# A minibinder for a rosid non-specific lipid-transfer protein

The target is a non-specific lipid-transfer protein from rosids.

Target sequence: MGRSGKAKVGLMMLLLTVSMLLPRHRVGAAITCEQVTYLLIPCISYGVFGGTVAPSCCTGIKTLDAAAKTTEDRRKKCNCIKEGAAKIPGLNYDRVNEIPAKCGTTCPYKVTPDVDCSKVN

Starting binder sequence: FLMQYIINRKIKQIYIDMFPAKIAQGDKKRARKAADLFRKFFEGVLAEVPSEELTREYFDEYEEMLSLLAQ

This is the structural model for those sequences.
């Protein structure tokens, strides 16, 4: 009984330590398109239907801007936005491009179906 | 997988929520537009991840929209 319990605790500790080491080492910025899309979902209503930009949309943009610390992060974010926007029926790209200013931020590129994210610095 | 499922449901809800708002305003043209966009969205989701259960769910939601437009 006690030996089986100690073995399970040892395995659990090993799994926790490996998880902390391997994911951080192999995934530098930890930016994924799922995370980008999730944070920007509150922006979709304005992009499709207009009205007001939700405060949570602005929070999501600022969270992503803070998370995108390297050129590679910013290019990944750009590609995720490009790909995600293409899946949103009725999205008006002019409205999408108004959002940074309405949130008190700036975006150095325009979101378009053909934006070249490799030119993002 | 689970995150993408949650994302798809949250996006779907944006179109679903817009529909009754436009119906309440008497704006059937924009309500029909919201229904059409919802349909395009779920067709795109199902093309990537076919699912009989999701097909039934989305179809039931779309039928409800069409029923309200017919009033």
């Amino acid at each position: 009984m006690g030996r089986s319990g100690k073995a399970k605790v040892g395995l659990m500790m090993l799994l926790l330590t490996v998880s902390m080491l391997l994911p951080r080492h192999r995934v530098g910025a930890a930016i994924t398109c799922e995370q980008v899309t999730y944070l920007l979902i509150p922006c979709i209503s304005y992009g499709v239907f207009g009205g007001t930009v939700a405060p949570s949309c602005c929070t999501g943009i600022k969270t992503l801007d803070a998370a995108a610390k390297t050129t590679e992060d910013r290019r990944k974010k750009c590609n995720c936005i490009k790909e995600g926007a293409a899946k949103i029926p009725g999205l008006n790209y002019d409205r999408v491009n108004e959002i940074p200013a309405k949130c008190g931020t700036t975006c150095p590129y325009k979101v378009t179906p053909d934006v070249d994210c490799s030119k993002v610095n | 997988f689970l995150m993408q499922y949650i994302i798809n449901r949250k996006i779907k809800q944006i179109y679903i929520d817009m529909f009754p708002a436009k119906i309440a305003q008497g704006d059937k043209k924009r309500a029909r537009k919201a229904a059409d966009l919802f349909r395009k969205f779920f067709e795109g989701v199902l093309a990537e991840v076919p699912s009989e259960e999701l097909t039934r769910e989305y179809f039931d939601e779309y039928e409800e929209m069409l029923s309200l437009l017919a009033q």

All structures and outcomes below are computed predictions, and none has been confirmed by experiment.

1. The first mutant has proline in place of Leu37 and leucine in place of Lys40, both in binder helix 2. In the starting sequence, our initial working design, Leu37 rests against the target's Phe49, Pro89 and Gly90, and Lys40 against Pro89. The mutant's predicted affinity is far lower than that of the working design. No reliable bound arrangement emerges. Proline lacks the backbone hydrogen that a helix needs and may distort helix 2, but the two substitutions cannot be judged separately. Neither is kept.

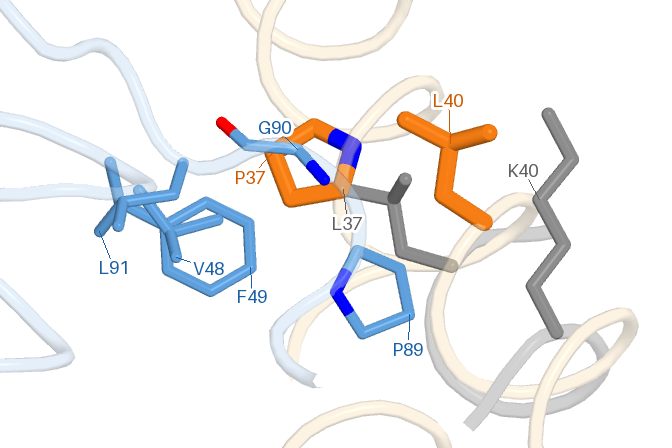
Proline in place of Leu37 and leucine in place of Lys40 are overlaid on the earlier design's pose, with old side chains gray, new ones orange and target residues, including Phe49, Pro89 and Gly90, blue. Dashes in these pictures mark polar contacts in a single prediction; the description keeps to bonds found in a majority of the models.

2. Next comes methionine in place of Tyr15, in binder helix 1. The tyrosine touches the target's Phe49 and forms a hydrogen bond to the backbone of Pro89. In predicted binding, mutant versus working design, a large advantage goes to the working design, which stays. The mutant cannot be placed on the target with confidence. Methionine has neither an aromatic ring nor a hydroxyl, so it probably cannot bridge the target's helix and loop as tyrosine does.

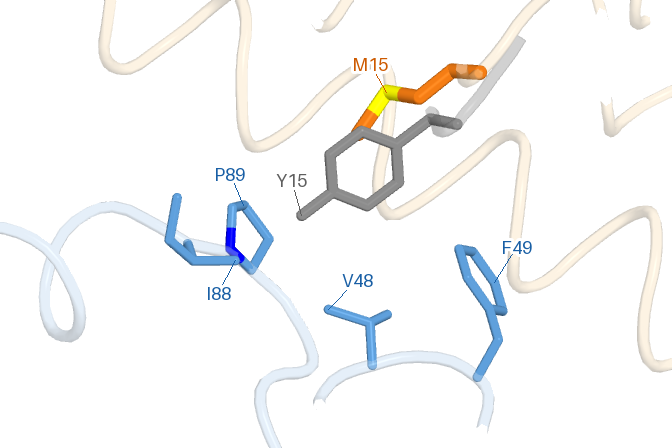
Methionine in place of Tyr15 is overlaid on the earlier pose, beside target Val48, Phe49, Ile88 and Pro89.

3. This mutant carries methionine in place of Ile6 and leucine in place of Tyr15, both in helix 1. Ile6 only grazes the target's Tyr38, while Tyr15 engages its Phe49 and Pro89. Binding here is predicted to be far weaker than that of the working design, and both substitutions are dropped. Again the bound position is uncertain. A contribution from position 6 cannot be excluded, but the shared feature with mutant 2 is the missing tyrosine, which suggests that hydrophobicity alone is insufficient at position 15.

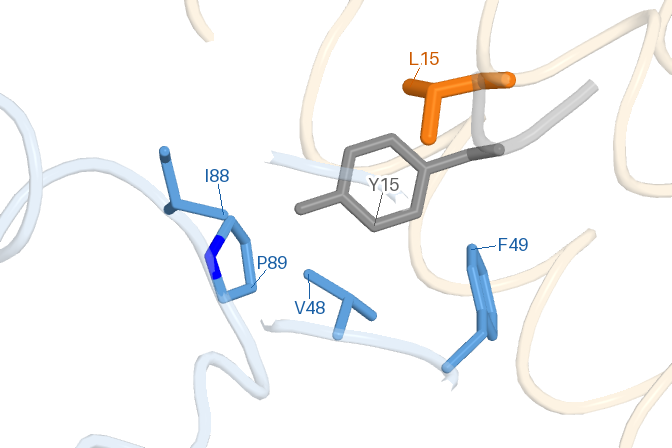
Leucine in place of Tyr15 is shown with target Val48, Phe49, Ile88 and Pro89.

4. Consider valine in place of Lys10, a helix 1 residue that lies against the target's Tyr38 and Ile41. This mutant is expected to bind more weakly than the working design, so lysine stays. Val10 still meets Ile41 but loses Tyr38. Lysine has a long hydrocarbon stem beneath its charge, and the short valine probably lacks the reach to cover both target residues.

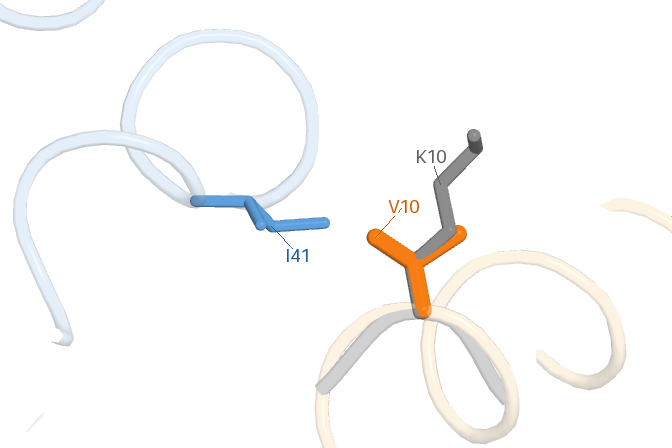
Valine in place of Lys10 is shown near target Ile41, with the old binder overlaid on the new pose.

5. Helix 1 now takes leucine in place of Ile6 and serine in place of Lys10. Ile6 skims the target's Tyr38, and Lys10 contacts both Tyr38 and Ile41. The prediction suggests poorer binding, and neither substitution is retained. Leu6 has no lasting contact with the target, and Ser10 touches only Ile41. Either change could contribute, although the loss of Tyr38 mirrors the valine result and fits a need for length at position 10.

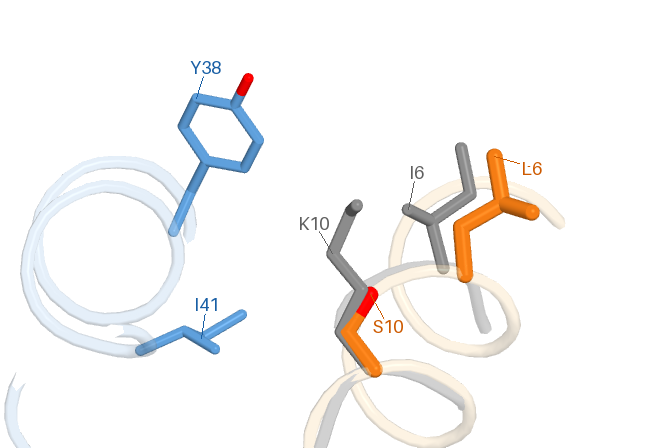
Serine in place of Lys10 and leucine in place of Ile6 appear with target Tyr38 and Ile41.

6. The substitution here is glycine in place of Ile11, which sits in helix 1 and nestles among the target's Ile41, Ile44 and Ile88. Computed affinity is far below that of the working design, so isoleucine remains. The mutant yields no trustworthy picture of the complex. Glycine presumably leaves a gap in this hydrophobic cluster, and its flexibility may also loosen the helix.

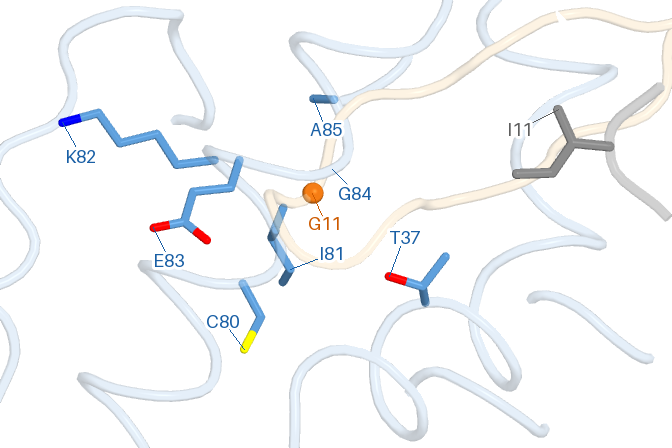
Glycine in place of Ile11 is overlaid on the earlier pose, with target residues including Thr37, Ile81 and Gly84.

7. This mutant combines tyrosine in place of Gln4, in helix 1, with arginine in place of Glu48, in helix 2. Gln4 brushes the target's Glu34, and Glu48 forms a salt bridge with its Lys87. Set against the mutant, the working design has the advantage in predicted binding and is retained. Tyr4 still only brushes Glu34, whereas Arg48 lies against Lys87 and brings two positive charges together. Turning attraction into repulsion is a likely cause, though the arginine is not tested alone.

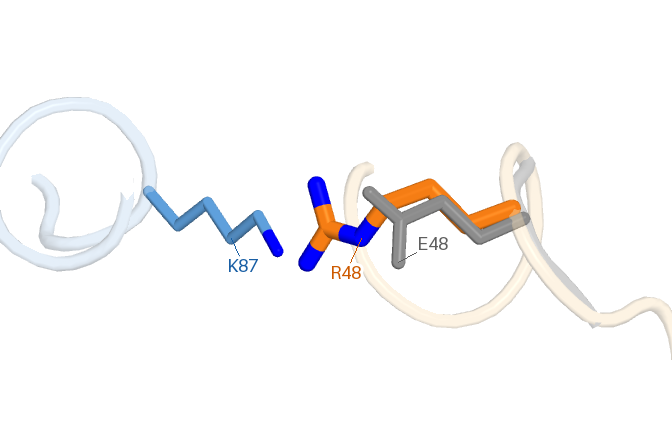
Arginine in place of Glu48 is shown beside target Lys87.

8. Take glutamate in place of Ile7, a helix 1 residue in contact with the target's Glu34, Thr37, Tyr38 and Ile41. This mutant's modelled binding is weaker than that of the working design, and it is set aside. Glu7 keeps all these neighbours and adds a hydrogen bond to the backbone of Tyr38, but the binder's Lys10 loses its contact with Tyr38. Burying a negative charge near Glu34 probably costs more than the hydrogen bond returns.

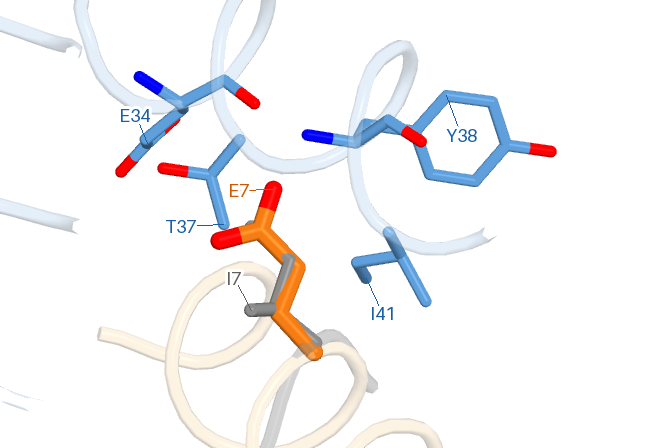
Glutamate in place of Ile7 is shown among target Glu34, Thr37, Tyr38 and Ile41.

9. Further along helix 1, we put tryptophan in place of Met18, which leans on the target's Phe49. Binding is expected to be about on par with the working design, which is left unchanged. Trp18 also meets Phe49, while the binder's Leu37 no longer does. The larger ring may simply trade one contact with Phe49 for another.

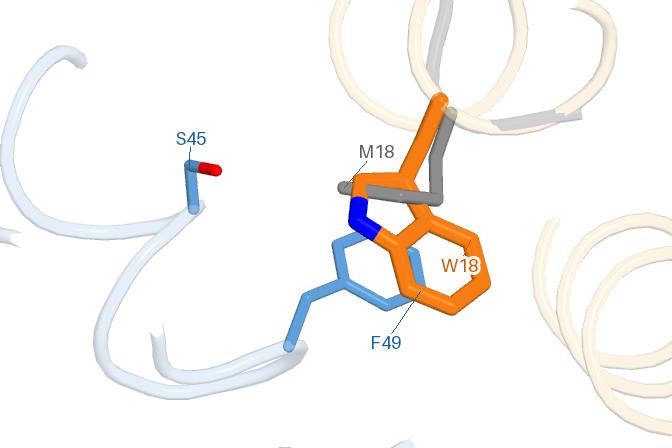
Tryptophan in place of Met18 appears with target Ser45 and Phe49.

10. In the binder's N-terminal loop, this mutant has serine in place of Phe1, which makes only glancing contact with the target's Glu34. The calculation points to better binding. Ser1 forms a hydrogen bond to Glu34, and a small polar residue plausibly suits that carboxylate better than a hydrophobic ring does. This mutant becomes the working design.

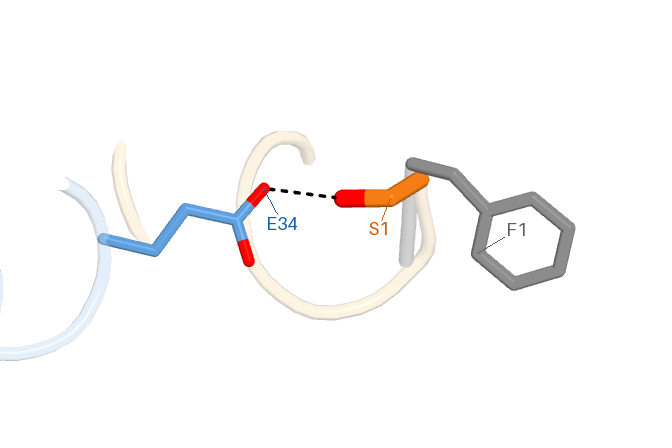
Serine in place of Phe1 is shown beside target Glu34.

11. Helix 1 next receives glutamate in place of both Gln4 and Met18. Gln4 lightly touches the target's Glu34, and Met18 rests on its Phe49. Predicted affinity is about the same as that of the working design, so the pair is not adopted. Glu4 puts a like charge near Glu34, Glu18 maintains contact with Phe49, and the binder's Met3 loses the target's Tyr38. These positions may be exposed enough for water to accommodate the charges, although opposing effects could also cancel.

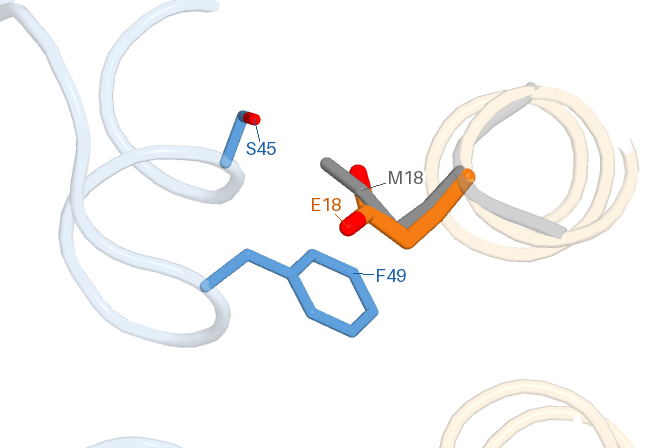
Glutamate in place of Met18 is shown with target Ser45 and Phe49.

12. Now we try tyrosine in place of Ile11, the helix 1 residue surrounded by the target's Ile41, Ile44 and Ile88. Between mutant and working design, predicted binding favors the working design by a wide margin, and Ile11 stays. Tyr11 touches the target's Thr37, Ile41 and Ile44 but not Ile88, and the binder's Ile14 loses target Phe49. Together with the glycine result, this suggests a site that needs filling but has little room for a large ring with a polar tip.

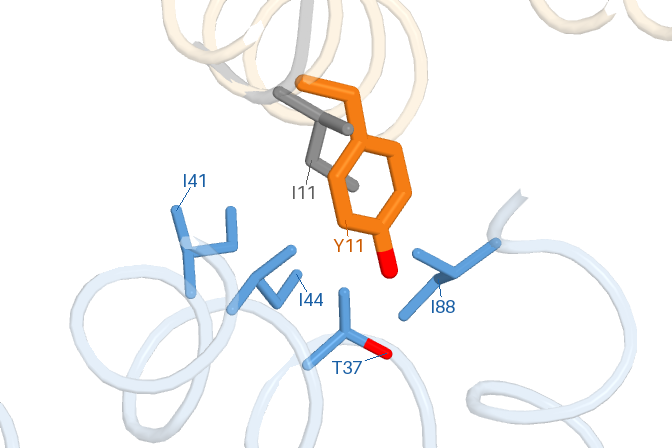
Tyrosine in place of Ile11 appears among target Thr37, Ile41, Ile44 and Ile88.

13. Here glutamate in place of Met18, a helix 1 neighbour of the target's Phe49, is the only substitution. Its computed binding is roughly level with that of the working design, which stays as it is. Glu18 still lies against Phe49, presumably through its methylene groups. Since methionine, tryptophan and glutamate fare alike, this position appears to care little about side-chain chemistry.

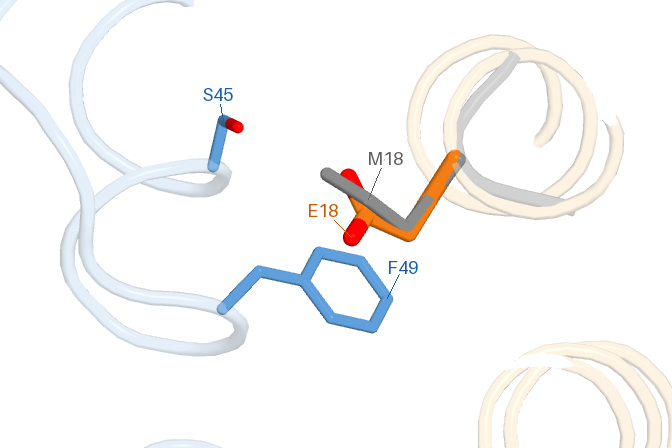
Glutamate in place of Met18 is drawn beside target Ser45 and Phe49.

14. This mutant pairs glutamate in place of Met18 with glycine in place of Phe42. Met18 contacts the target's Phe49, whereas Phe42, in binder helix 2, has no stable contact with the target. The mutant is expected to bind more strongly than the working design, and both substitutions are carried forward. Glu18 keeps Phe49, Gly42 gains no steady partner, and the binder's Met3 loses target Tyr38. Because Glu18 alone makes little difference, the gain appears to depend on Gly42, at least in this combination. The contacts do not explain it.

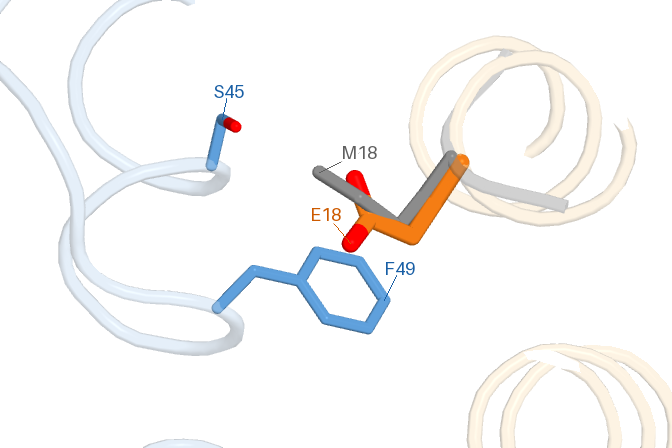
Target Ser45 and Phe49 are shown with glutamate in place of the binder's Met18.

15. Consider tyrosine in place of Ile14, which projects from helix 1 onto the target's Ile44, Ser45 and Phe49. Modelling suggests much poorer binding, so the substitution is discarded. Tyr14 touches the target's Ile41 and Ser45, giving up Ile44 and Phe49, and the binder's Ala34 and Leu37 also lose Phe49. The bulky ring probably disturbs the way both binder helices gather around that residue.

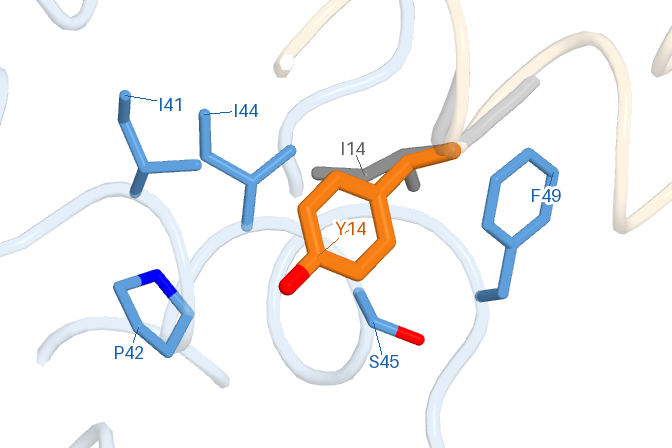
Tyrosine in place of Ile14 appears with target Ile41, Pro42, Ile44, Ser45 and Phe49.

16. In binder helix 3, we put glutamate in place of Asp60, a residue with no regular partner on the target. The mutant's predicted affinity is about equal to that of the working design, and aspartate is retained. Glu60 likewise makes no sustained contact. Lengthening a side chain outside the interface while preserving its charge presumably changes little.

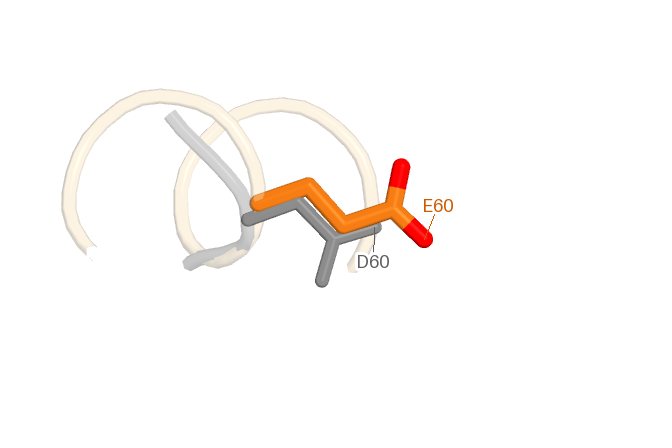
Glutamate in place of Asp60 is shown, with no target residue near enough to draw.

17. The next mutant has lysine in place of Pro20, a helix 1 residue that makes no persistent contact with the target. Compared with the working design, the mutant has the advantage in predicted binding, and it becomes the new working design. Lys20 has no steady target partner either, so the contacts offer no explanation. One possibility is that removing proline steadies the helix that carries much of the interface.

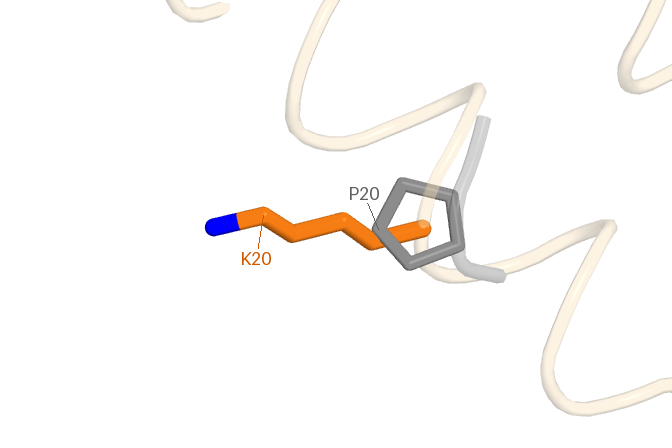
Lysine in place of Pro20 is shown, with no target residue close enough to include.

18. Helix 2 takes aspartate in place of Ala34, whose methyl group touches the target's Phe49. For this mutant, predicted binding is about on par with the working design, so alanine stays. Asp34 still meets Phe49, although the binder's Leu37 loses that contact. The position may be peripheral enough for the carboxylate to face water.

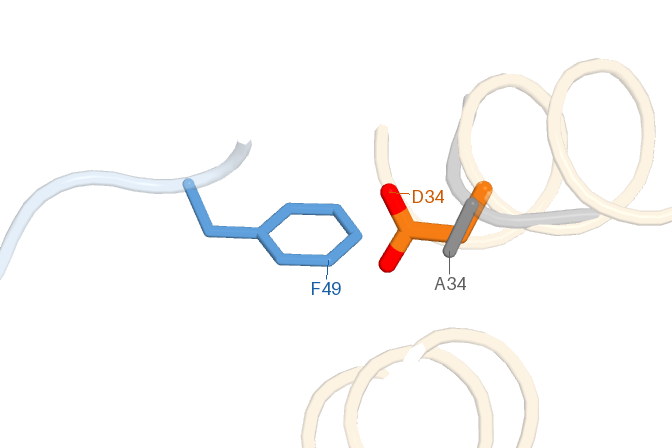
Aspartate in place of Ala34 appears beside target Phe49.

19. This mutant has tyrosine in place of Leu37, the helix 2 residue that spans the target's Phe49, Pro89 and Gly90. It is expected to bind about as well as the working design and is not adopted. Tyr37 keeps those contacts and adds the target's Val48, while the binder's Ile14 loses Phe49. There seems to be room for a ring here, with the gained and lost contacts perhaps offsetting each other.

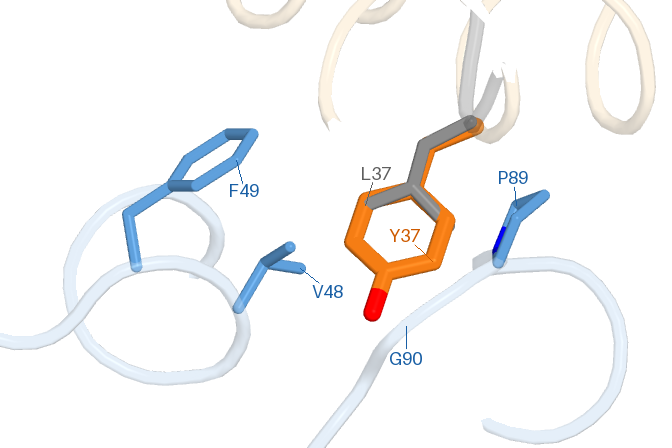
Tyrosine in place of Leu37 is shown with target Val48, Phe49, Pro89 and Gly90.

The best design overall is mutant 17, whose predicted binding is far better than that of the start. It carries serine in place of Phe1, glutamate in place of Met18, lysine in place of Pro20 and glycine in place of Phe42, and its interface is modelled with confidence.

Final binder sequence: SLMQYIINRKIKQIYIDEFKAKIAQGDKKRARKAADLFRKFGEGVLAEVPSEELTREYFDEYEEMLSLLAQ

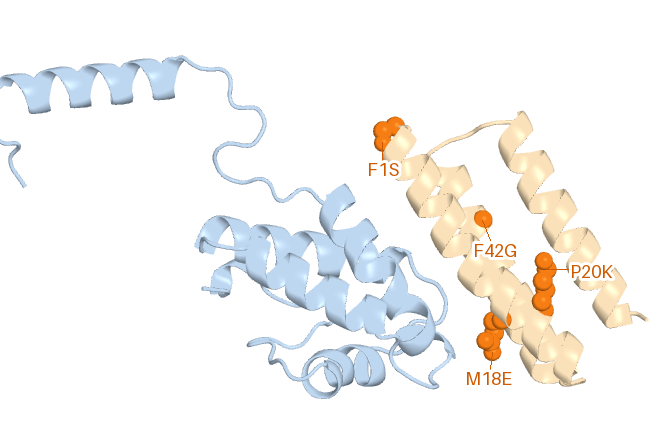
The whole final complex is shown with the target pale blue, the binder pale orange and the side chains that differ from the start as orange spheres.

The predictions favor a binder whose helix 1 covers the target's largely hydrophobic surface at Tyr38, Ile41, Ile44 and Phe49 and reaches the loop at Ile88 and Pro89. Binder positions 7, 11 and 14 do best with a medium-sized hydrophobic side chain, isoleucine among those tried. Position 15 favors tyrosine, which offers a ring to target Phe49 and a hydrogen bond to the backbone of Pro89, and position 10 favors a side chain long enough to reach target Tyr38. Around this core, the preferred residues complement the target's charges: Ser1 pairs with target Glu34 and, on less direct evidence, Glu48 with target Lys87.

Binder positions 18 and 34 tolerate an acidic residue, and position 37 accepts leucine or tyrosine. Lys20 and Gly42 are favored without steady target contacts, so positions outside the interface also deserve attention. The predictions argue against a negative charge at position 7, a short side chain at 10, glycine at 11, tyrosine at 11 or 14, and an aliphatic residue at 15. Proline at 37 and a positive charge at 48 are probably best avoided too, though each is seen only alongside a second substitution.